# Nanobody substitutions against a bacterial XRE family transcriptional regulator

The target, an XRE family transcriptional regulator: MMTTKISEIISKYRGDKSLRDFATDLSEKMPESISHQTIKNWEEGIKPQYYTILAIFITYDDWRGAFALEILRVLKPELYKPDPIKSA

The starting nanobody binder, numbered sequentially along its chain: QVQLQESGGGLVQPGGSLRLSCAASGLVDSIKFMGWFRQAPGKEREFVAMIIWRVPITDYADSVKGRFTISRDNGKNTVYLQMDSLKPEDTAVYYCAAHYFVRLGGSDYRAKRSWGQGTQVTVSS

This is the structural model for those sequences.
């Protein structure tokens, strides 16, 4: 289930790009490069670390931020709901 | 540009407790989140815990959930890692990390990560 959702999100945002080009795009303003192998591991069921995805989310104001937010909703659905009022 | 100083490591028996501290200085207003990582001999550095700086959202590695608690001090730019019920497999060098932004000019920027020098935690009989 998590692997399928994450693979679908990656496919949606990567489109026709190679994994290497996608990783390069995500790495542009990051403190450390994100390798294409890391992204492949996520597709294959290795759970992304929250701090890595959070770092992408807060770094980018474009499609890379939207990508990270969709992953965050899978990793932490209670924290990243699309509800404008926080559930108590 | 963000400097980190860890303290609080030491030798403790299994089942014991330690509290690690990490004080941040420099561009502290640019910090977005902080955390702890650890590295045991012959192993890769692994994530332990993180806290978002302005919102009390935390996350933990599965291996430490329920035993370790990350927190921060309002006004001192310091994070803590309370480690309870320590096990021999928790033996490692513990590193504090900070994720922050640096302006490059105009509206351009990039993210940076600073690391402390590490503090040794040893859990042994």
């Amino acid at each position: 289930m998590m692997t399928t959702k994450i693979s679908e999100i990656i496919s949606k945002y990567r489109g026709d790009k190679s994994l290497r080009d996608f990783a390069t795009d995500l790495s542009e303003k990051m403190p450390e490069s994100i390798s294409h192998q890391t992204i492949k591991n996520w597709e294959e069921g290795i759970k992304p670390q929250y701090y890595t995805i959070l770092a992408i989310f807060i770094t980018y104001d474009d499609w890379r931020g939207a990508f990270a937010l969709e992953i965050l909703r899978v990793l932490k659905p209670e924290l990243y709901k699309p509800d404008p009022i926080k559930s108590a | 540009q963000v400097q980190l100083q860890e303290s609080g490591g030491g030798l403790v028996q299994p089942g014991g407790s330690l509290r690690l501290s990490c004080a941040a200085s420099g561009l502290v207003d640019s910090i977005k989140f902080m955390g702890w990582f650890r590295q045991a001999p012959g192993k890769e550095r692994e994530f332990v815990a993180m806290i978002i700086w302005r919102v009390p959202i935390t996350d933990y590695a599965d291996s430490v959930k329920g035993r370790f608690t990350i927190s921060r001090d309002n006004g001192k730019n310091t994070v803590y890692l309370q480690m309870d019920s320590l096990k021999p497999e928790d033996t490692a060098v513990y590193y504090c990390a900070a994720h922050y932004f640096v302006r490059l000019g105009g509206s351009d920027y990039r993210a940076k990560r600073s690391w402390g020098q590490g503090t040794q935690v040893t859990v042994s009989s």

All structures and effects here are computed, not measured, and come from comparing predicted interfaces.

## CDR2 and CDR3 against the target's helices and loops

The first mutant is M50L+D59Q+R110D. In the binder's CDR2, M50 rests on target Y50, Y51 and L54, while D59 touches target Y50 and forms a salt bridge with target K76. In CDR3, R110 lies against target K29. Swapping in these residues is predicted to leave a much weaker binder, with no reliable placement on the target. Removing the charge that pairs with K76 may contribute. The starting design remains the parent sequence, the best so far and the base for the next mutant.

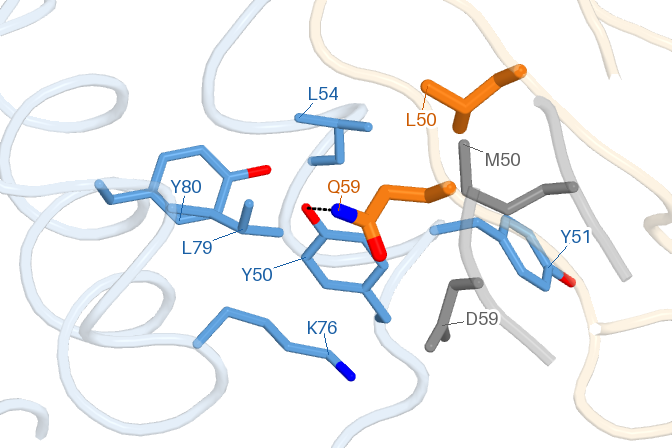
Binder substitutions D59Q and M50L, with old side chains in gray, new ones in orange, and target residues including Y50, Y51, L54 and K76 in blue. Dashes in these pictures mark polar contacts in a single prediction; the description keeps to bonds found in a majority of the models.

H99Y changes a CDR3 histidine that touches target P31 and A55. Carrying it, the binder is expected to attach more firmly. The tyrosine keeps both contacts and adds a hydrogen bond to target T59, although binder A111 loses touch with target P31 and binder R113 with target Y51. The longer aromatic side chain probably helps by reaching a polar partner while still covering nonpolar surface. H99Y enters the parent sequence.

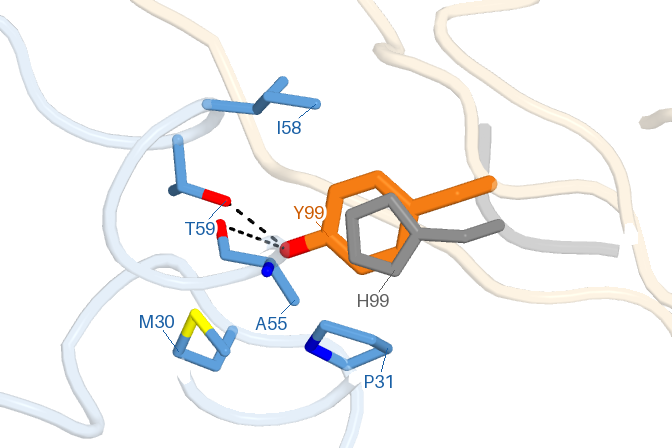
H99Y beside target P31, A55 and T59.

Y99L+F101W+A111P alters that tyrosine along with F101, which sits on target I58 and T59, and A111, whose backbone hydrogen-bonds to that of target K29. For this mutant, predicted binding deteriorates sharply, and no credible complex emerges. Leucine cannot supply the tyrosine's hydrogen bond, and proline could disturb the backbone pairing, but the effects cannot be separated. The parent sequence is kept.

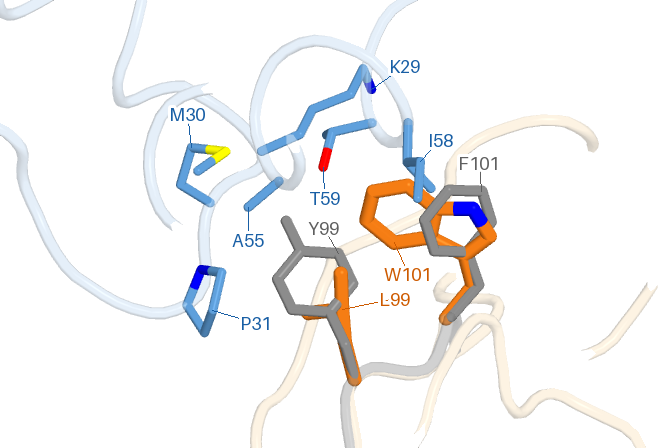
Y99L and F101W overlaid on the parent's pose, near target P31, A55, I58 and T59.

## CDR1 and its neighbors on the helical face

F33L+Y99L+R110Y brings in CDR1, where F33 covers target L54, A55 and I58. Binder Y99 contacts target P31, A55 and T59, and binder R110 meets target K29. These substitutions give a far weaker predicted binder whose position is uncertain, so none is retained. Removing two aromatic rings that share target A55 may leave that surface poorly covered.

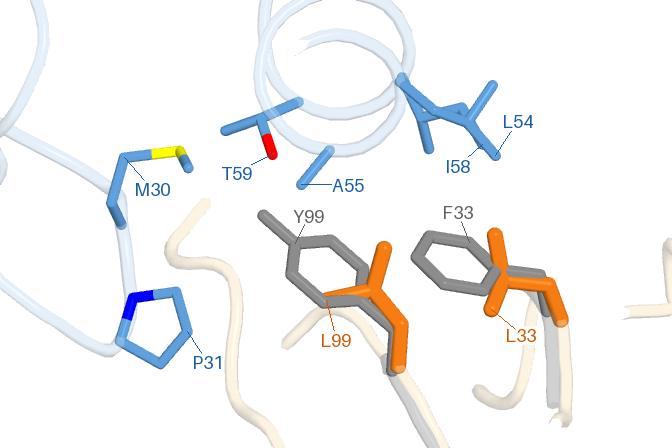
Y99L and F33L overlaid on the parent's pose, with target P31, L54, A55 and I58.

F33L+Y109R+R113W combines the same CDR1 substitution with two in CDR3. Binder Y109 lies against target K29 and hydrogen-bonds to both K29 and the backbone of target T59. Binder R113 touches target P31 and pairs with target E32. Carrying these changes, the binder attaches less firmly in the model. L33 no longer reaches A55, R109 keeps only the bond to T59, and W113 stays on P31 without the salt bridge. Binder Y99 gains target I58, apparently too little compensation. No single loss can be blamed, and the parent sequence stands.

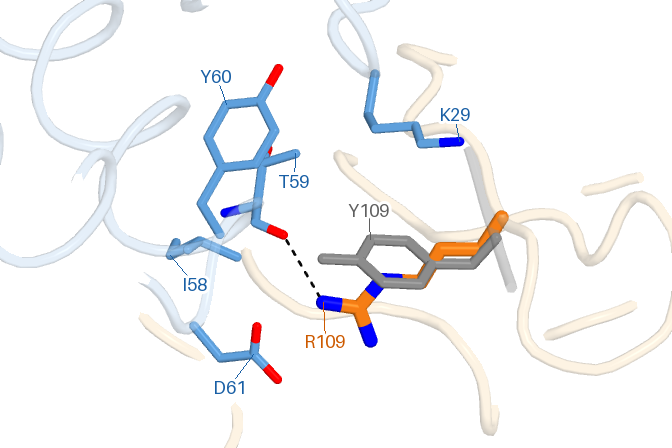
Y109R near target K29, I58 and T59.

F33I+M50R+Y109N replaces the binder's F33 on the helical face, M50 on target Y50 and L54, and Y109 between target K29 and T59. Computed binding drops steeply, with no dependable pose, and the mutant is set aside. One plausible cost is putting a charged arginine against aromatic and aliphatic surface that suits methionine.

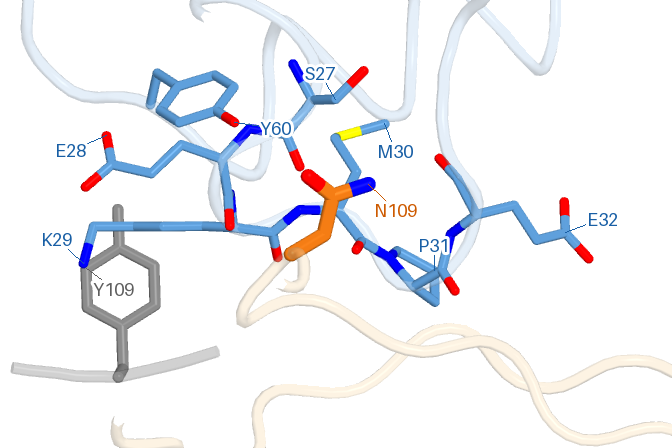
Y109N overlaid on the parent's pose, beside target E28, K29, M30 and P31.

In F33K+F101Y+K112F, the first two binder positions both contact target I58, while K112 only grazes target P31. Swapping in this trio is expected to weaken the binder greatly, and the model cannot settle on a complex. Lysine at 33 would bring a charge onto nonpolar L54, A55 and I58 of the target, a likely penalty. The parent sequence is unchanged.

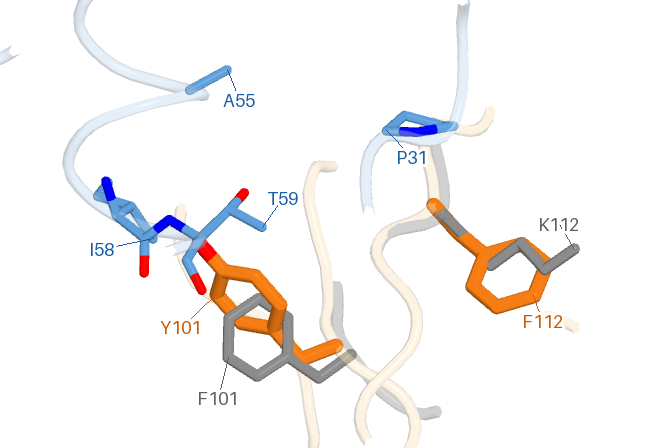
F101Y and K112F overlaid on the parent's pose, with target P31, A55, I58 and T59.

F33N+D59Y+F101D replaces the two binder phenylalanines around target I58 and the aspartate paired with target K76. This mutant is predicted to attach far less firmly, has no trustworthy pose, and is dropped. Small polar groups are probably poor substitutes for rings on a hydrophobic patch, and tyrosine cannot form the salt bridge.

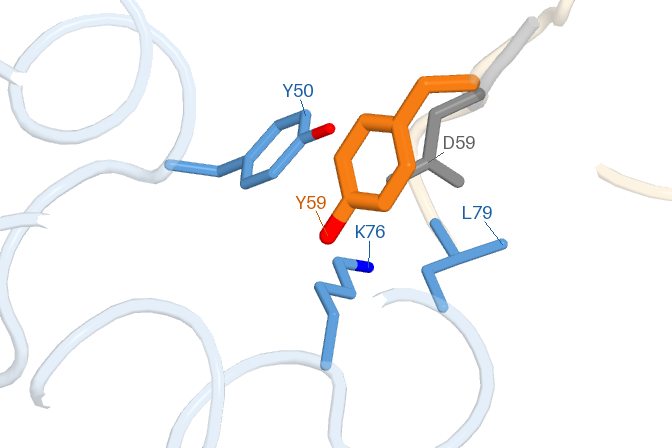
D59Y overlaid on the parent's pose, near target Y50, K76 and L79.

## Around target K29, P31 and K76

F101L+R110I+R113A lies wholly in CDR3. Binder F101 contacts target I58 and T59, R110 contacts target K29, and R113 touches target P31 while pairing with target E32. For this mutant, predicted binding improves. L101 only brushes I58, I110 stays against K29, and A113 keeps P31 but gives up the salt bridge. Binder Y109 also loses its hydrogen bond to K29. These thinner contacts do not explain the gain, though removing positive charge near the target's lysine might help. All three substitutions join the parent sequence.

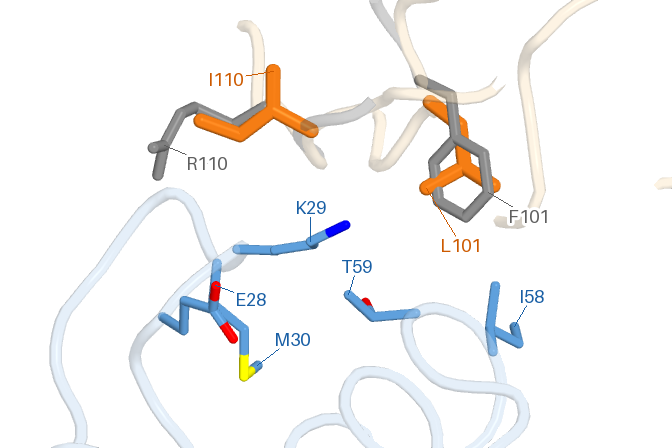
R110I and F101L with target K29, I58 and T59.

I52T+D59S+K112S affects binder I52, which rests on target L54, binder D59, the partner of target K76, and binder K112, at the edge of target P31. Swapping in these small polar residues leaves a much weaker predicted binder with no convincing docked position. Losing both the salt bridge and a nonpolar contact could account for it. The parent sequence stays.

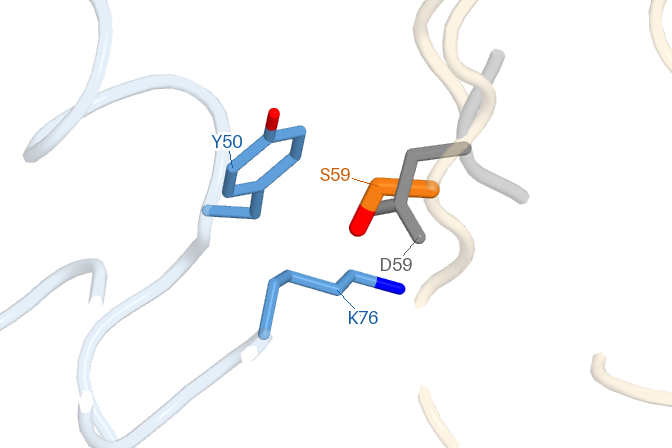
D59S beside target Y50 and K76.

K32I+I110Q+K112W changes CDR1's K32, which lies on target I58, together with binder I110 against target K29 and binder K112 near target P31. Carrying them, the binder is expected to hold far less firmly, and its placement becomes unreliable. The old contacts offer no clear explanation, although tryptophan may be too bulky for its site. None is carried forward.

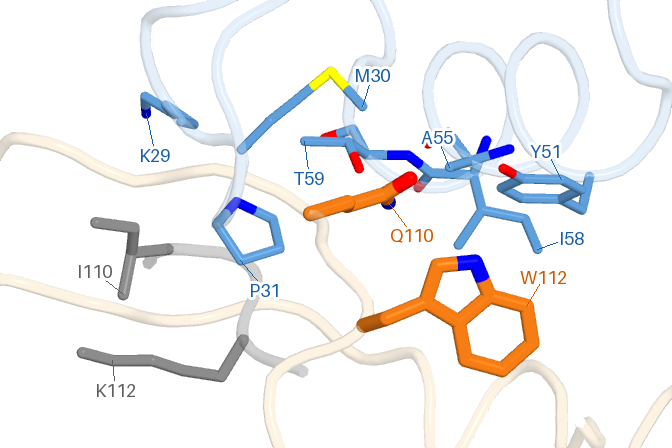
K112W and I110Q overlaid on the parent's pose, with target K29, M30 and P31.

M50D+I57M+D59S is confined to CDR2, where M50 meets target Y50, Y51 and L54, I57 meets target L79, and D59 pairs with target K76. Modelled binding deteriorates severely, without a well-defined complex. The mutant removes an acid that has a charged partner and adds one against largely nonpolar surface, both probably unfavorable. It is discarded.

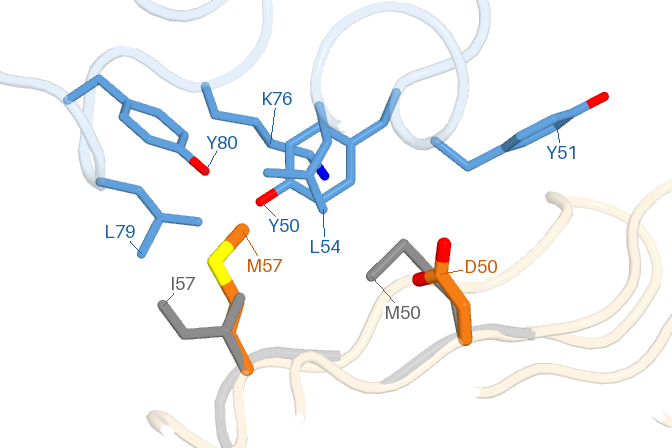
M50D and I57M overlaid on the parent's pose, near target Y50, Y51, L54 and L79.

## The surface between target P31 and the helical face

F33Y+Y99F+I110V adds a hydroxyl to the binder ring on target L54, A55 and I58, removes one from the ring that hydrogen-bonds to target T59, and shortens the side chain on target K29. The result is a far weaker predicted binder that the model cannot place with confidence. Modest as the substitutions look, the location of each hydroxyl may matter. The parent sequence is retained.

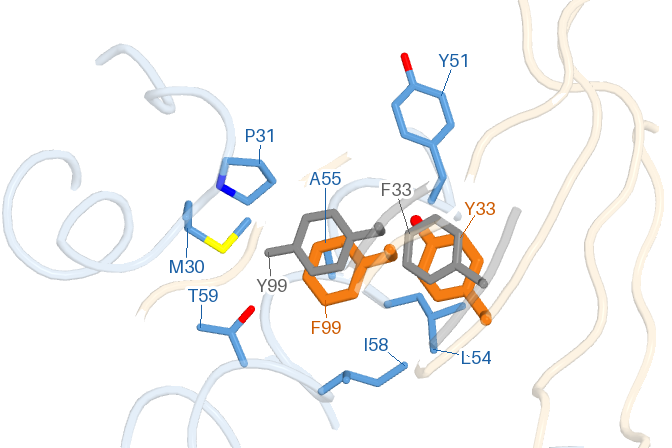
Y99F and F33Y among target P31, Y51, L54, A55 and T59.

I52V+Y109T+A111L changes binder I52 on target L54, binder Y109 on target K29 and T59, and binder A111, which pairs backbone to backbone with K29. Carrying these, the binder is predicted to attach more firmly. V52 and T109 make only glancing contacts, but L111 keeps the backbone bond and spreads over target P31, A55 and T59.

Nearby, binder Y99 leaves A55 and T59 and now lies on target P31, E32 and Y51, hydrogen-bonding to E32. Binder F33 gains target Y51, binder I57 gains target Y50, and binder M50 loses target L54. Leucine filling space that alanine leaves open is a plausible explanation, though it is not tested alone. All three enter the parent sequence.

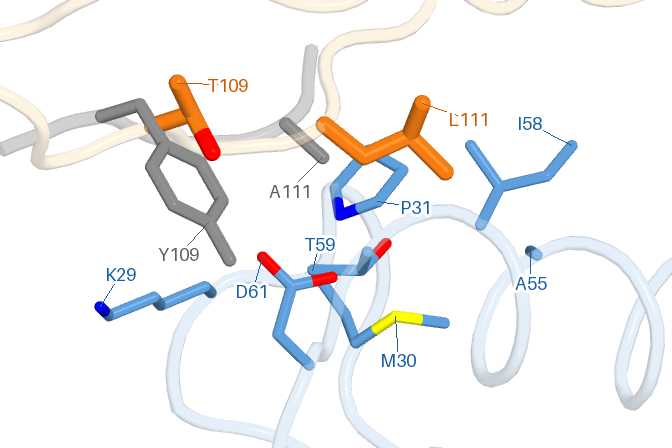
A111L and Y109T with target K29, P31, A55 and T59.

Y99S changes only the binder tyrosine now settled among target P31, E32 and Y51. Predicted binding falls sharply, and no reliable pose remains. Serine has a hydroxyl too, but probably lacks both the reach to bond with E32 and the bulk to cover its neighbors. Y99 is kept.

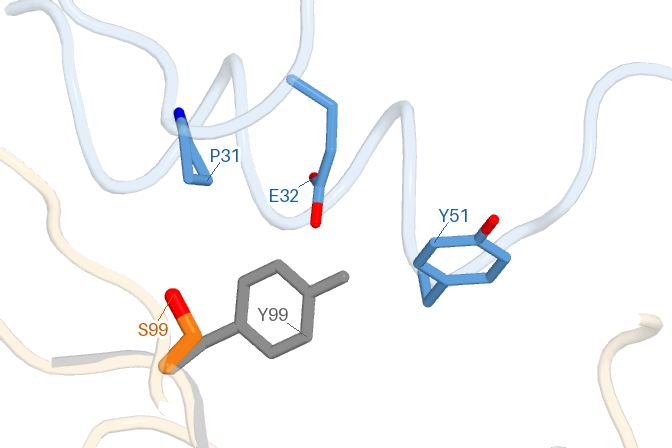
Y99S overlaid on the parent's pose, beside target P31, E32 and Y51.

## Contacts with target Y50, Y51 and K29

M50G+I57V+D108G trims binder M50 on target Y50 and Y51, binder I57 on target Y50 and L79, and binder D108, which forms a salt bridge with target K29. Swapping in these shorter residues is expected to leave a much weaker binder, and its orientation is unresolved. Lost packing, lost charge pairing and the flexibility of two glycines could all contribute. The parent sequence holds.

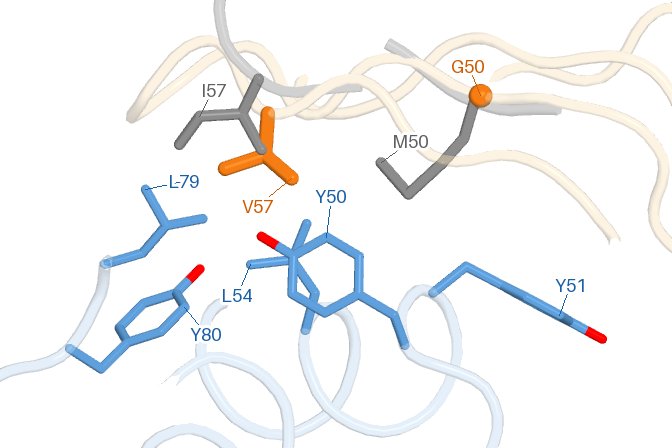
I57V and M50G overlaid on the parent's pose, with target Y50, Y51, L54 and L79.

F33Y on its own adds a hydroxyl to the binder ring that now touches target Y51, L54, A55 and I58. With it, the binder attaches far less firmly in the prediction. Y33 keeps L54, A55 and I58 but trades its packing against Y51 for a hydrogen bond to that residue's backbone. Accommodating a polar group on this snug, nonpolar surface probably costs more than the bond returns. F33 stays.

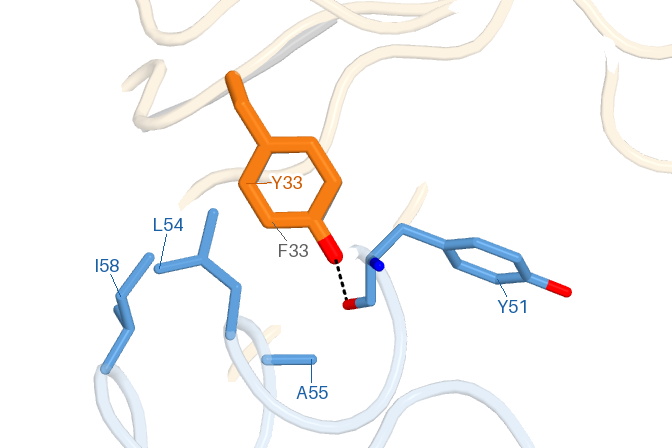
F33Y against target Y51, L54, A55 and I58.

L111K replaces the binder leucine that covers target P31, A55 and T59 and pairs with the backbone of target K29. For this mutant, predicted binding deteriorates greatly, with no credible complex. Lysine would probably bury a charge in a mostly nonpolar site, close to the target's own lysine. L111 is retained.

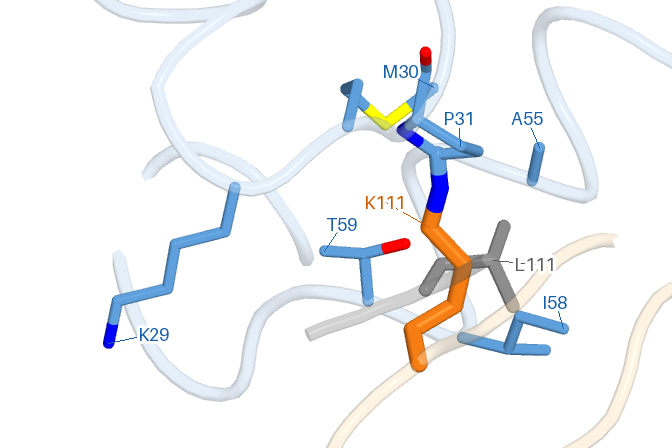
L111K with target K29, P31, A55 and T59.

## The whole interface

The best design carries I52V+H99Y+F101L+Y109T+R110I+A111L+R113A. It is predicted to bind far better than the starting nanobody, and its interface is modelled with confidence.

Its sequence: QVQLQESGGGLVQPGGSLRLSCAASGLVDSIKFMGWFRQAPGKEREFVAMIVWRVPITDYADSVKGRFTISRDNGKNTVYLQMDSLKPEDTAVYYCAAYYLVRLGGSDTILKASWGQGTQVTVSS

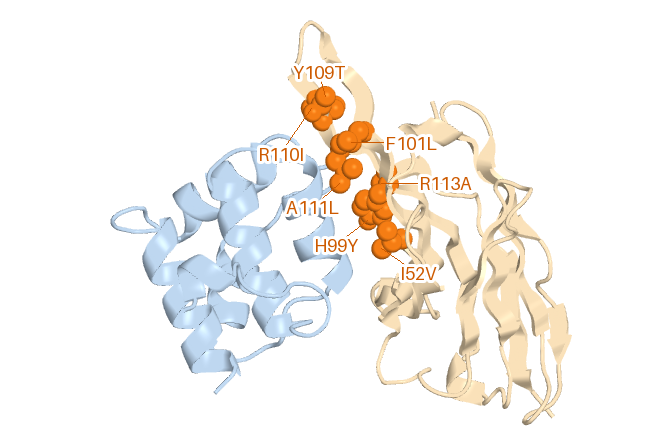
The whole final complex, with the target in pale blue, the binder in pale orange, and side chains that differ from the start as orange spheres.

The predictions favor nonpolar coverage of the target's helical Y50, Y51, L54, A55 and I58, continuing onto its loop residue P31. Single substitutions give the clearest guidance for the binder: phenylalanine at 33, tyrosine at 99 for both its ring and its far-reaching hydroxyl, and an uncharged, nonpolar residue such as leucine at 111, where the backbone also pairs with target K29.

Binder M50 and I57, with framework F37 and F47, cover the target's two tyrosines, while binder D59 and D108 pair with target K76 and K29. These look worth preserving, although the framework residues are never varied and the others change only in combinations. Smaller, uncharged residues are accommodated at binder positions 52, 101, 109, 110 and 113 in the combinations retained.

The predictions disfavor a hydroxyl on the ring at 33, a small side chain at 99 and a positive charge at 111. More tentatively, they argue against placing charge on the target's hydrophobic face or removing the acids that meet its lysines.